Reading an antibody interface on a DUF1508 protein

The surface this antibody covers has two parts: a loop with exposed backbone and polar side chains, and a neighbouring helical face that mixes aromatic and charged residues. It belongs to a DUF1508 domain-containing protein from a Deltaproteobacteria bacterium, and the sequence may represent just one domain.

Target: MKVMKTNMEDRSRYRITDSHRNQTFVGELRKDRDTYAWTWKGHIDFTDGHNFEFASQRSFVTAVEAEDYLRRFACARIDNRLSTMQPNRL

Starting antibody Fv: VH: QVQLVQSGAEVKKPGSSVKVSCKASGGTLRNKAVSWVRQAPGQGLEWMGGIFPLFRVINYAQKFQGRVTITADESTSTAYMELSSLRSEDTAVYYCARGNPGSISKSGVIYNDLEIWGQGTTVTVSS VL: QSALTQPASVSASPGQSITISCTGTSSDIGLNDFVSWYQQHPGKAPKLLIFDVFMRASGVSHRFSGSKSGNTASLTISGLQAEDEADYYCSSLDSSGTVVFGTGTKVTVL

Folding the sequences together gives this model.
């Protein structure tokens, strides 16, 4: 059985790690206790050694929306940097 | 997948009011921000105000303060905008648009990406 | 509240790149990253292209990109195509919580 129990106590904060085009990004998602809104922060580690730190200015109603946005944000930032580098051909 | 369908065109006399409806089909308005934006003939876009039903937050552009009323009926997934004391310069296409709020707080700041737009409602104000 | 300043028109040939500026103040463009770009074809509702400065909306071509520096946001359209001929509007959130649109830019594909 592959069904995992959800840690309900950890639903107010959790971390993701993923990659896009061989660049790793990390995000920490947190639910504010007063506003019930989700926000995130994190960083991207580029393979050339560059590090880009980020934080959301937008708030989210659900963790799912926050995480989806974070993943799209990280991918867009990676694409932008890699596109800028491509004129020099690898 | 989600559509915003607005009420039909209206012709109004100066001094009267107009109420435009905006019904969401295939989705909900409860956890989304809805804005009203108008465009006079040959002119740019002008934000009138918005509503975020989940937190019961409503913001109006200063220009329309006192003349505009924005409401939502969550049971019918319908937003409404009423503009009173109409003048000829209120002749425009009126759009509703839905998106995720940029701020989700009780402080009353609403900003949303206008991701899904209604078809527009033409309001003509003439004597 | 003041409209954000955009050039009235920009034109280029197919395949070229154009950049549309959107200039505000430290109380709007310079205040936060709630900057969006909309495309509007004649007789149609606006369509969201970019939100939060550089985030592409769902289904929007990678030919569209956004950025900002100081009080100026920019939309770049690369590989210009005939269907890109339209009006373009930026928007921002100001310090009073008001959404402010730009003056609009007509893009002509030569």
């Amino acid at each position: 059985m592959k069904v995992m129990k959800t840690n309900m106590e950890d639903r107010s904060r959790y971390r993701i790690t993923d990659s896009h085009r061989n660049q790793t990004f990390v995000g920490e998602l947190r639910k504010d206790r007063d506003t019930y809104a989700w926000t995130w922060k994190g960083h991207i580690d580029f393979t050339d050694g560059h590090n880009f730190e980020f934080a959301s200015q937008r708030s989210f109603v659900t963790a799912v929306e926050a995480e989806d946005y974070l993943r799209r944000f990280a991918c867009a930032r990676i694409d932008n940097r890699l596109s800028t580098m491509q004129p020099n051909r690898l | 997948q989600v559509q915003l369908v607005q009420s039909g065109a209206e012709v109004k006399k100066p001094g009267s009011s107009v109420k435009v409806s905006c019904k969401a089909s295939g989705g909900t308005l409860r956890n989304k921000a809805v804005s009203w934006v108008r465009q006079a003939p040959g002119q740019g876009l002008e934000w009138m105000g918005g509503i975020f039903p989940l937190f019961r937050v409503i913001n109006y552009a200063q220009k329309f303060q006192g003349r505009v009323t924005i409401t939502a009926d969550e049971s019918t997934s319908t937003a409404y905008m009423e503009l009173s004391s109409l003048r000829s310069e209120d002749t425009a296409v009126y759009y509703c648009a839905r998106g995720n709020p940029g701020s989700i707080s009780k402080s009353g700041v609403i900003y949303n990406d206008l991701e899904i737009w209604g078809q527009g409602t033409t309001v003509t104000v003439s004597s | 509240q003041s409209a954000l300043t955009q050039p009235a028109s920009v034109s280029a040939s197919p395949g070229q790149s154009i950049t549309i500026s959107c200039t505000g103040t430290s109380s709007d463009i310079g205040l936060n990253d709630f900057v969006s770009w909309y495309q509007q074809h004649p007789g149609k509702a606006p369509k969201l292209l970019i939100f939060d400065v550089f985030m592409r909306a769902s289904g929007v071509s990678h030919r569209f990109s956004g950025s900002k520096s100081g009080n100026t946001a920019s939309l770049t359209i690369s590989g210009l195509q005939a269907e890109d001929e339209a009006d373009y509007y930026c928007s921002s959130l100001d310090s009073s919580g008001t959404v402010v649109f730009g003056t609009g830019t007509k893009v002509t594909v030569l």

HC and LC mark the antibody's heavy and light chains, each numbered sequentially rather than by an antibody scheme. Every candidate adds mutations to the running best, initially the starting Fv, and is compared with it. All structures and binding outcomes here are computational estimates, and none has been measured.

1. Does LC D33Y weaken or strengthen binding to the target? Prediction: it weakens binding. In CDR-L1, the aspartate rests against target Q57 and hydrogen-bonds to it through both side chain and backbone. With tyrosine, the complex has no reliable modelled arrangement. A bulky ring may be a poor substitute for this compact polar contact.

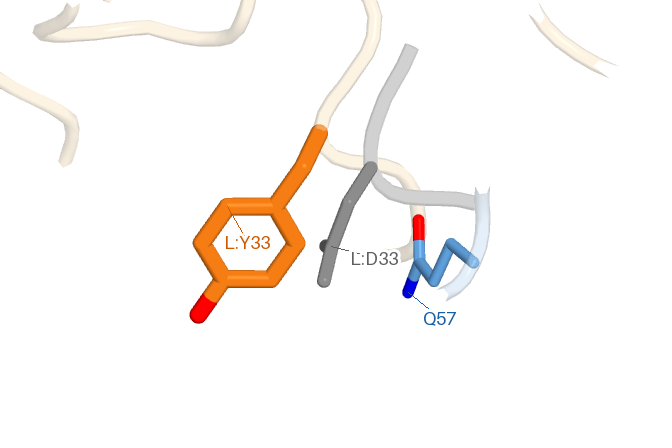
LC D33Y beside target Q57, with the old side chain in gray, the new one in orange and target residues in blue. Each close-up shows one of several predicted models, with close polar atoms joined by dashes; the description keeps to bonds found in a majority of the models.

2. Does HC G102R improve binding, or is it a liability? Prediction: it's a liability. This CDR-H3 glycine makes a backbone-to-backbone hydrogen bond with target S59, while the arginine version cannot be placed with confidence. Glycine permits close approaches and unusual backbone angles, either of which the loop may need.

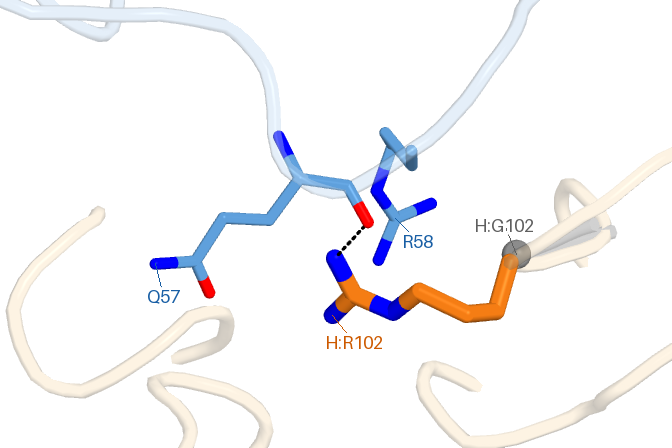
HC G102R with target Q57 and R58.

3. True or false: relative to the running best, HC D113Y would favor binding. Prediction: false; binding is essentially unaffected. The CDR-H3 aspartate forms a salt bridge with target R58, and tyrosine packs against that arginine instead. Aromatic rings can sit well against arginine, which may offset the lost charge pair. The starting Fv remains the running best.

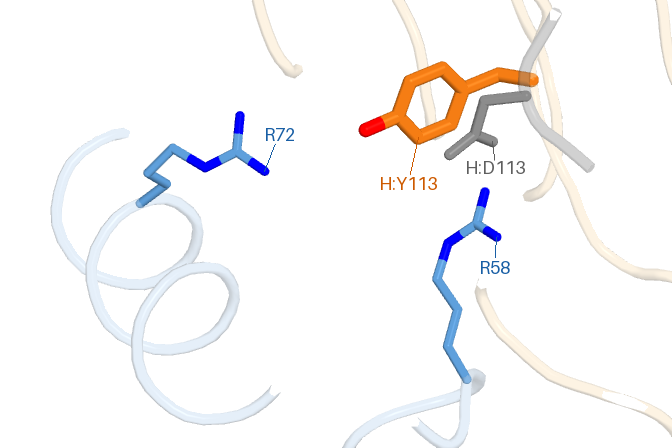
HC D113Y with target R58 and R72.

4. Does LC T98N weaken or strengthen binding? Prediction: it strengthens binding greatly, and this candidate becomes the running best. Neither residue at this CDR-L3 position keeps steady contact with the target, so the effect is presumably indirect. HC G102 switches its backbone hydrogen bond from target S59 to R58, HC I104 takes over the backbone pairing with S59, and HC P101 now packs against target E65. LC D33 gives up its backbone bond to target Q57. CDR-H3 seems to settle differently, though the contacts don't show why.

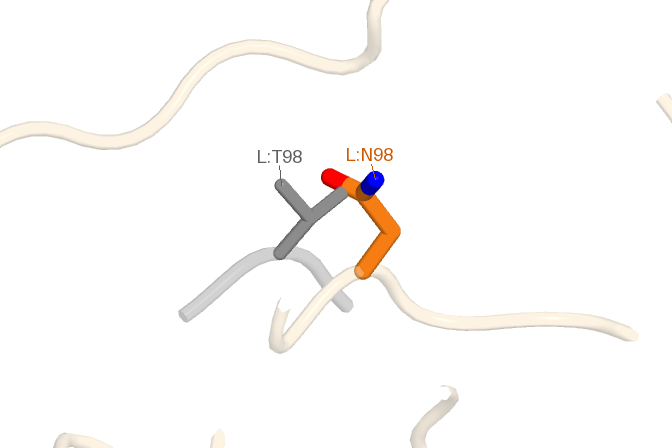
LC T98N, with no target residue near enough to draw.

5. Does HC G102A improve binding, or is it a liability? Prediction: it's a severe liability. The glycine's backbone bond to target R58 disappears, and alanine makes no lasting contact. Nearby, HC I104 trades packing on target S59 for another hydrogen bond. Even a methyl group appears to disturb this turn.

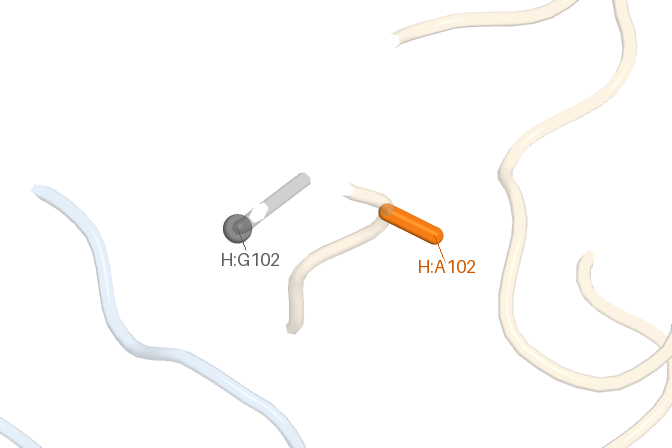
HC G102A, with the old binder laid onto the new pose and no target residue near enough to draw.

6. True or false: LC F34S/F54V would favor binding. Prediction: false; it strongly disfavors binding. LC F34 lies against target Q57, a contact serine loses. LC F54, in CDR-L2, covers target F73, A76 and R77, whereas valine only grazes target N80. Both smaller side chains give up packing, so the blame can't be divided.

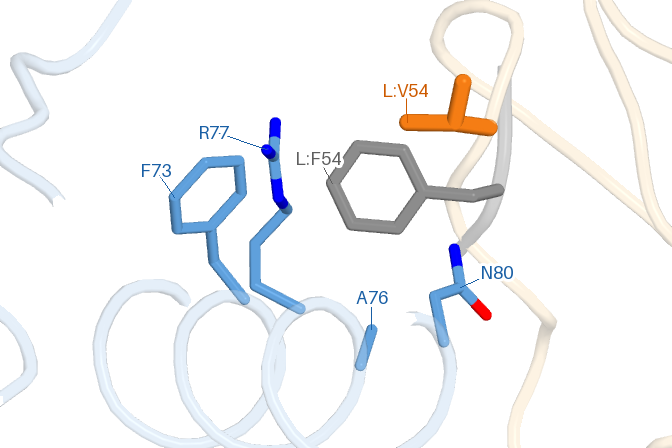
LC F54V with target F73, A76, R77 and N80.

7. Does HC G102R weaken or strengthen binding now that LC T98N is present? Prediction: it weakens binding sharply. The glycine being replaced now bonds to target R58, but arginine again leaves no trustworthy pose. Since alanine also fares badly, the trouble probably lies in having a side chain at all.

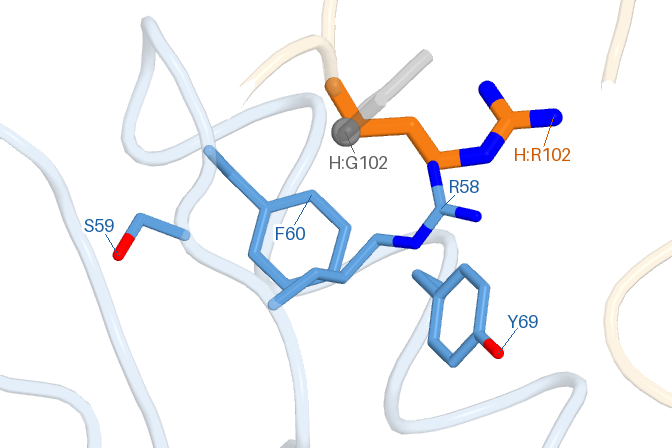
HC G102R with target R58, S59, F60 and Y69.

8. Does HC K32Y/G102K improve binding, or is it a liability? Prediction: it's a major liability. In the running best, HC K32 of CDR-H1 only brushes target E65 and HC G102 bonds to target R58. Neither replacement holds a contact. HC L54 also leaves target V61, and HC P101 leaves E65. This fits the other glycine substitutions, though the tyrosine's share is unknown.

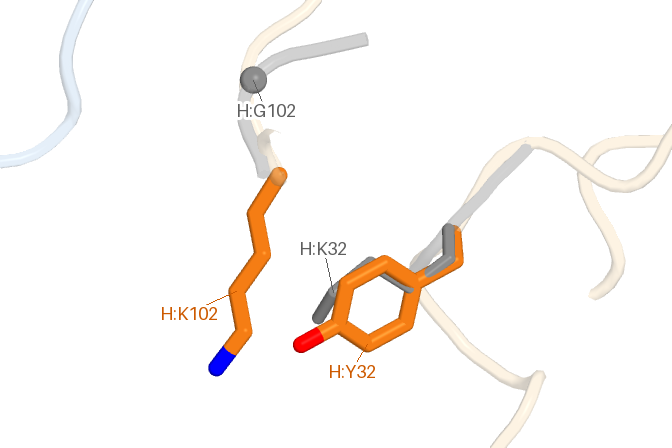
HC K32Y/G102K, with the old binder laid onto the new pose and no target residue near enough to draw.

9. True or false: HC I110E/D113Y would favor binding. Prediction: false; it disfavors binding heavily. Both original CDR-H3 residues engage target R58, isoleucine by packing and aspartate by a salt bridge. The double mutant has no dependable pose. HC D113Y alone is neutral in the starting Fv, which casts suspicion on the glutamate, but the background differs and the combination may be the problem.

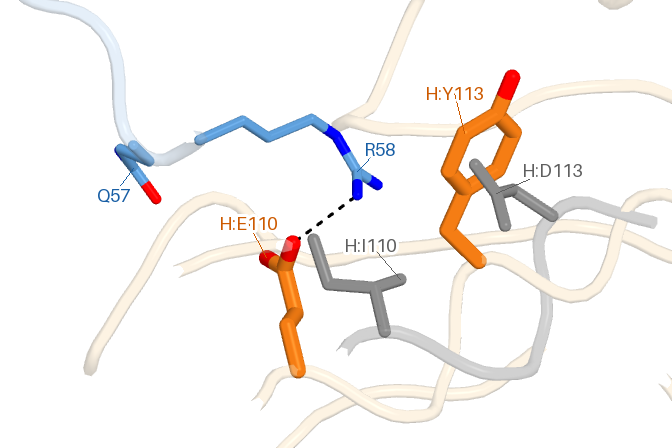
HC I110E/D113Y with target Q57 and R58.

10. Does LC F34Y/F51D weaken or strengthen binding? Prediction: it weakens binding substantially. LC Y34 keeps the packing on target Q57 and adds a hydrogen bond to its backbone. At framework position LC 51, aspartate replaces packing on target Y69 with a hydrogen bond to it and a salt bridge to target R58. HC N31 gains contact with target V61, while LC D33 loses its bond to Q57. The new polar contacts may not repay the lost aromatic packing and the cost of burying a charge, but neither mutation is tested alone.

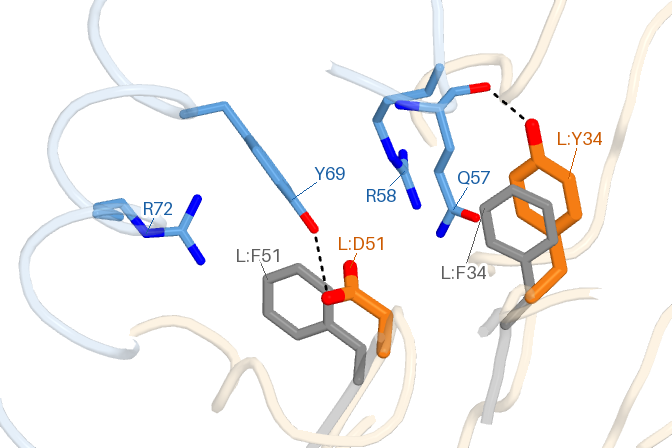
LC F34Y/F51D with target Q57, R58, Y69 and R72.

11. Does LC F54N improve binding, or is it a liability? Prediction: it's a serious liability. Phenylalanine spans target F73, A76 and R77, while asparagine finds no steady partner and the antibody shifts position. This helical patch seems to need a broad nonpolar side chain, which would fit the valine result too.

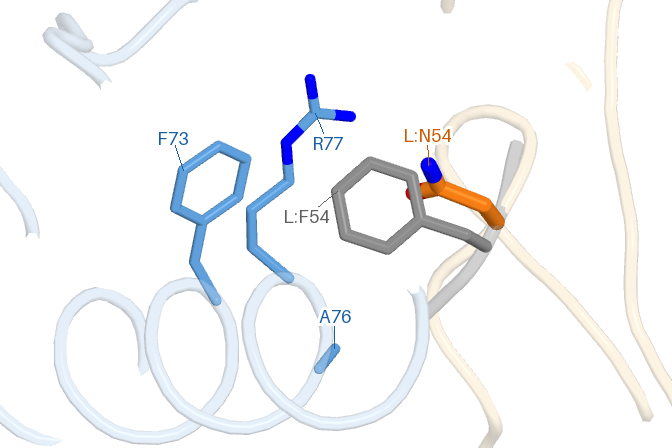
LC F54N with target F73, A76 and R77.

12. True or false: HC N100T/I104K would favor binding. Prediction: true, and the pair joins LC T98N in the running best. HC N100 has no steady contact at this stage, and threonine just reaches target R58. HC K104 keeps the backbone pairing with target S59 and replaces isoleucine's packing with a further backbone hydrogen bond to that residue. No salt bridge appears for the lysine, so the gain may come from the fit of CDR-H3. Neither mutation can be credited separately.

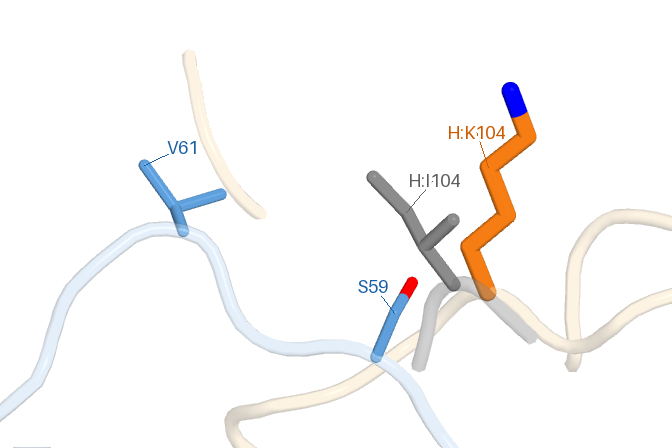
HC I104K with target S59 and V61.

13. Does LC F54N weaken or strengthen binding on this updated background? Prediction: it weakens binding, though by less than before. The ring's coverage of target F73, A76 and R77 shrinks to a glancing contact with A76. The revised CDR-H3 apparently cannot make up for that packing.

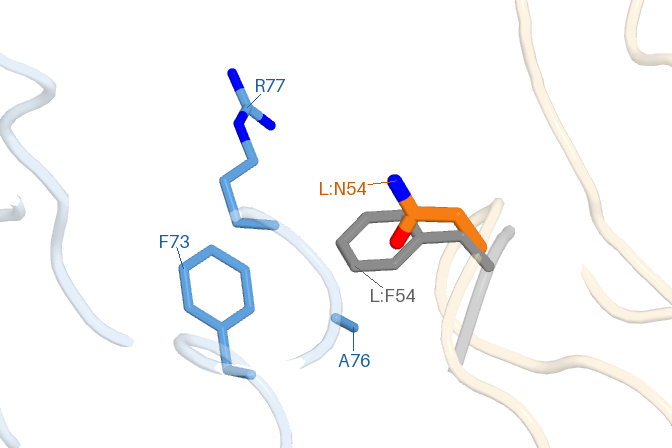
LC F54N with target F73, A76 and R77.

14. Does LC S58K improve binding, or is it a liability? Prediction: neither; it's neutral, and the running best stands. The CDR-L2 serine hardly reaches target R72. Lysine packs against it but also brings positive charges together, and the two effects may cancel.

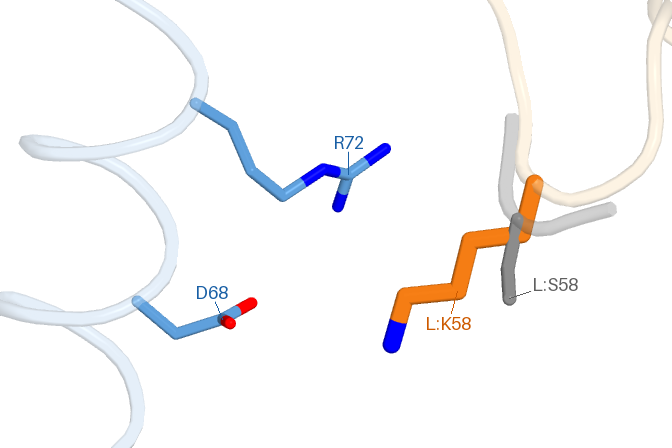
LC S58K with target D68 and R72.

15. True or false: HC D113W would favor binding. Prediction: false; it disfavors binding by a wide margin. Tryptophan exchanges the salt bridge to target R58 for packing on R58 and Y69. LC D33 gains contact with target Q57, but HC G102 loses its bond to R58 and HC K104 its backbone pairing with target S59. Tyrosine is tolerated here in the starting Fv, so the larger ring dislodging CDR-H3 is a likelier explanation than lost charge alone.

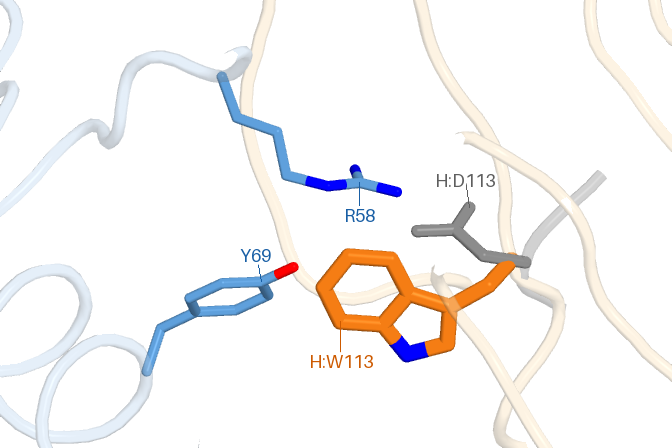
HC D113W with target R58 and Y69.

16. Does HC S103R weaken or strengthen binding? Prediction: it weakens binding markedly. The CDR-H3 serine sits lightly against target R58 and S59. Arginine packs on target A37 and makes a backbone bond to S59, and the antibody moves. HC F52, HC Y111 and LC F51 pick up packing, but HC G102 and HC K104 lose their hydrogen bonds to the target loop. Those bonds seem to matter more than the added contacts.

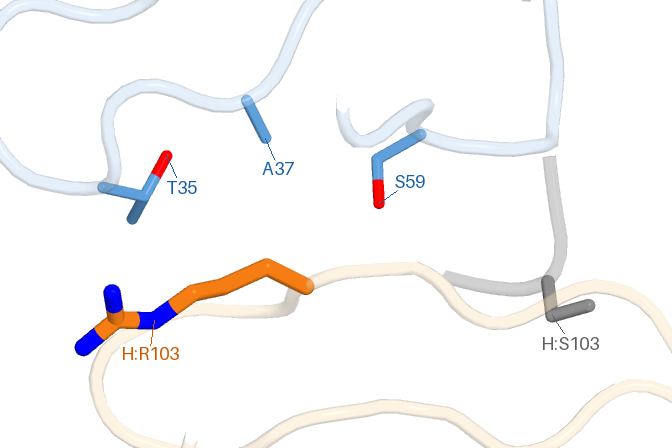
HC S103R with target T35, A37 and S59, the old binder laid onto the new pose.

17. Does HC I110Q improve binding, or is it a liability? Prediction: it's a large liability. Isoleucine packs against target R58, which glutamine scarcely touches. Arginine has a hydrocarbon stem as well as a charged tip, and a nonpolar neighbour may suit it best here. That also fits the earlier candidate carrying glutamate at this position.

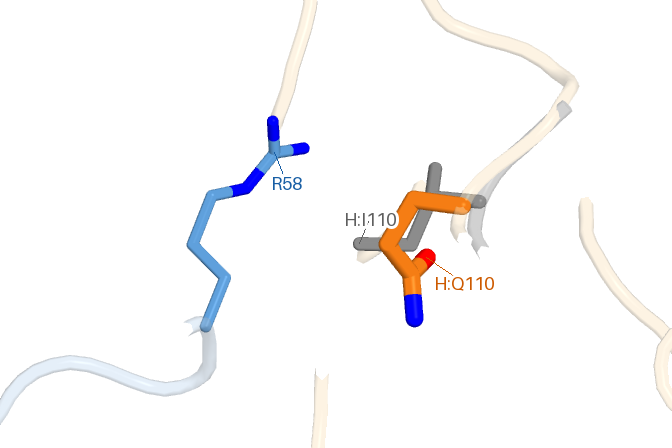
HC I110Q with target R58.

18. True or false: HC K106R with LC S58K would favor binding. Prediction: false; binding stays about level, and neither mutation is kept. At HC 106, in CDR-H3, lysine and arginine both just skim target Q57. LC K58, in place of serine's faint contact, packs on the like-charged target R72 and this time forms a salt bridge with target D68. An exposed salt bridge often adds little, especially beside a repulsive charge.

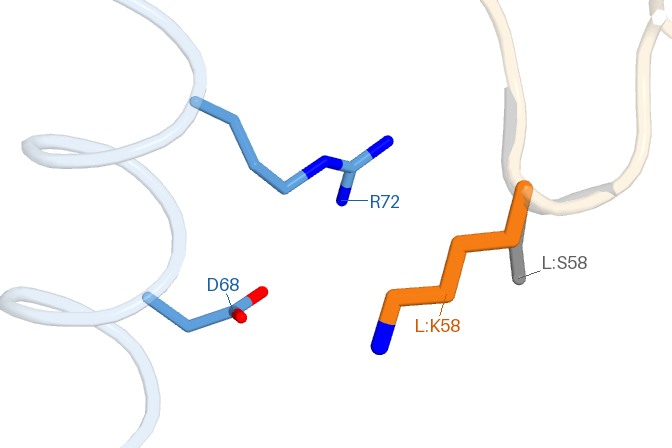
LC S58K with target D68 and R72.

The best design overall is candidate 12, carrying LC T98N and HC N100T/I104K. It is predicted to bind far better than the starting Fv, and confidence in its modelled interface is moderate.

Final antibody Fv: VH: QVQLVQSGAEVKKPGSSVKVSCKASGGTLRNKAVSWVRQAPGQGLEWMGGIFPLFRVINYAQKFQGRVTITADESTSTAYMELSSLRSEDTAVYYCARGTPGSKSKSGVIYNDLEIWGQGTTVTVSS VL: QSALTQPASVSASPGQSITISCTGTSSDIGLNDFVSWYQQHPGKAPKLLIFDVFMRASGVSHRFSGSKSGNTASLTISGLQAEDEADYYCSSLDSSGNVVFGTGTKVTVL

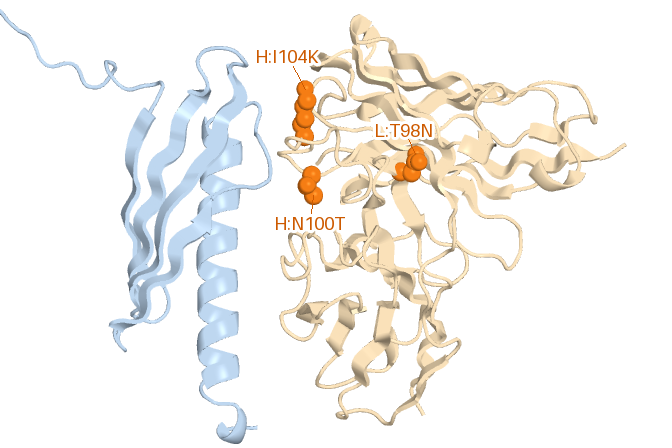
The whole final complex, with the target in pale blue, the antibody in pale orange and side chains that differ from the start as orange spheres.

So what does this target want? On its loop, the predictions favor a close backbone fit, with glycine at HC 102 bonding to target R58 and HC 104 pairing with target S59. They favor asparagine at LC 98, apparently indirectly, and HC T100 and K104 as a pair. Target R58 is best served by nonpolar HC I110 alongside salt bridges from HC D113 and LC D52, although tyrosine can replace HC D113 in the starting Fv. Target Q57 is met by the small polar LC D33 and aromatic LC F34.

On the helical face, the predictions favor a large hydrophobic side chain at LC 54 over target F73, A76 and R77. LC F51 and M55 cover target Y69, and HC K32 pairs with target E65, though none of these antibody residues is varied alone. The changes to avoid, by these predictions, are a side chain at HC 102, bulky replacements such as HC S103R, HC D113W and LC D33Y, and polar residues at HC 110 or LC 54. Extra charged contacts at the rim bring no predicted gain.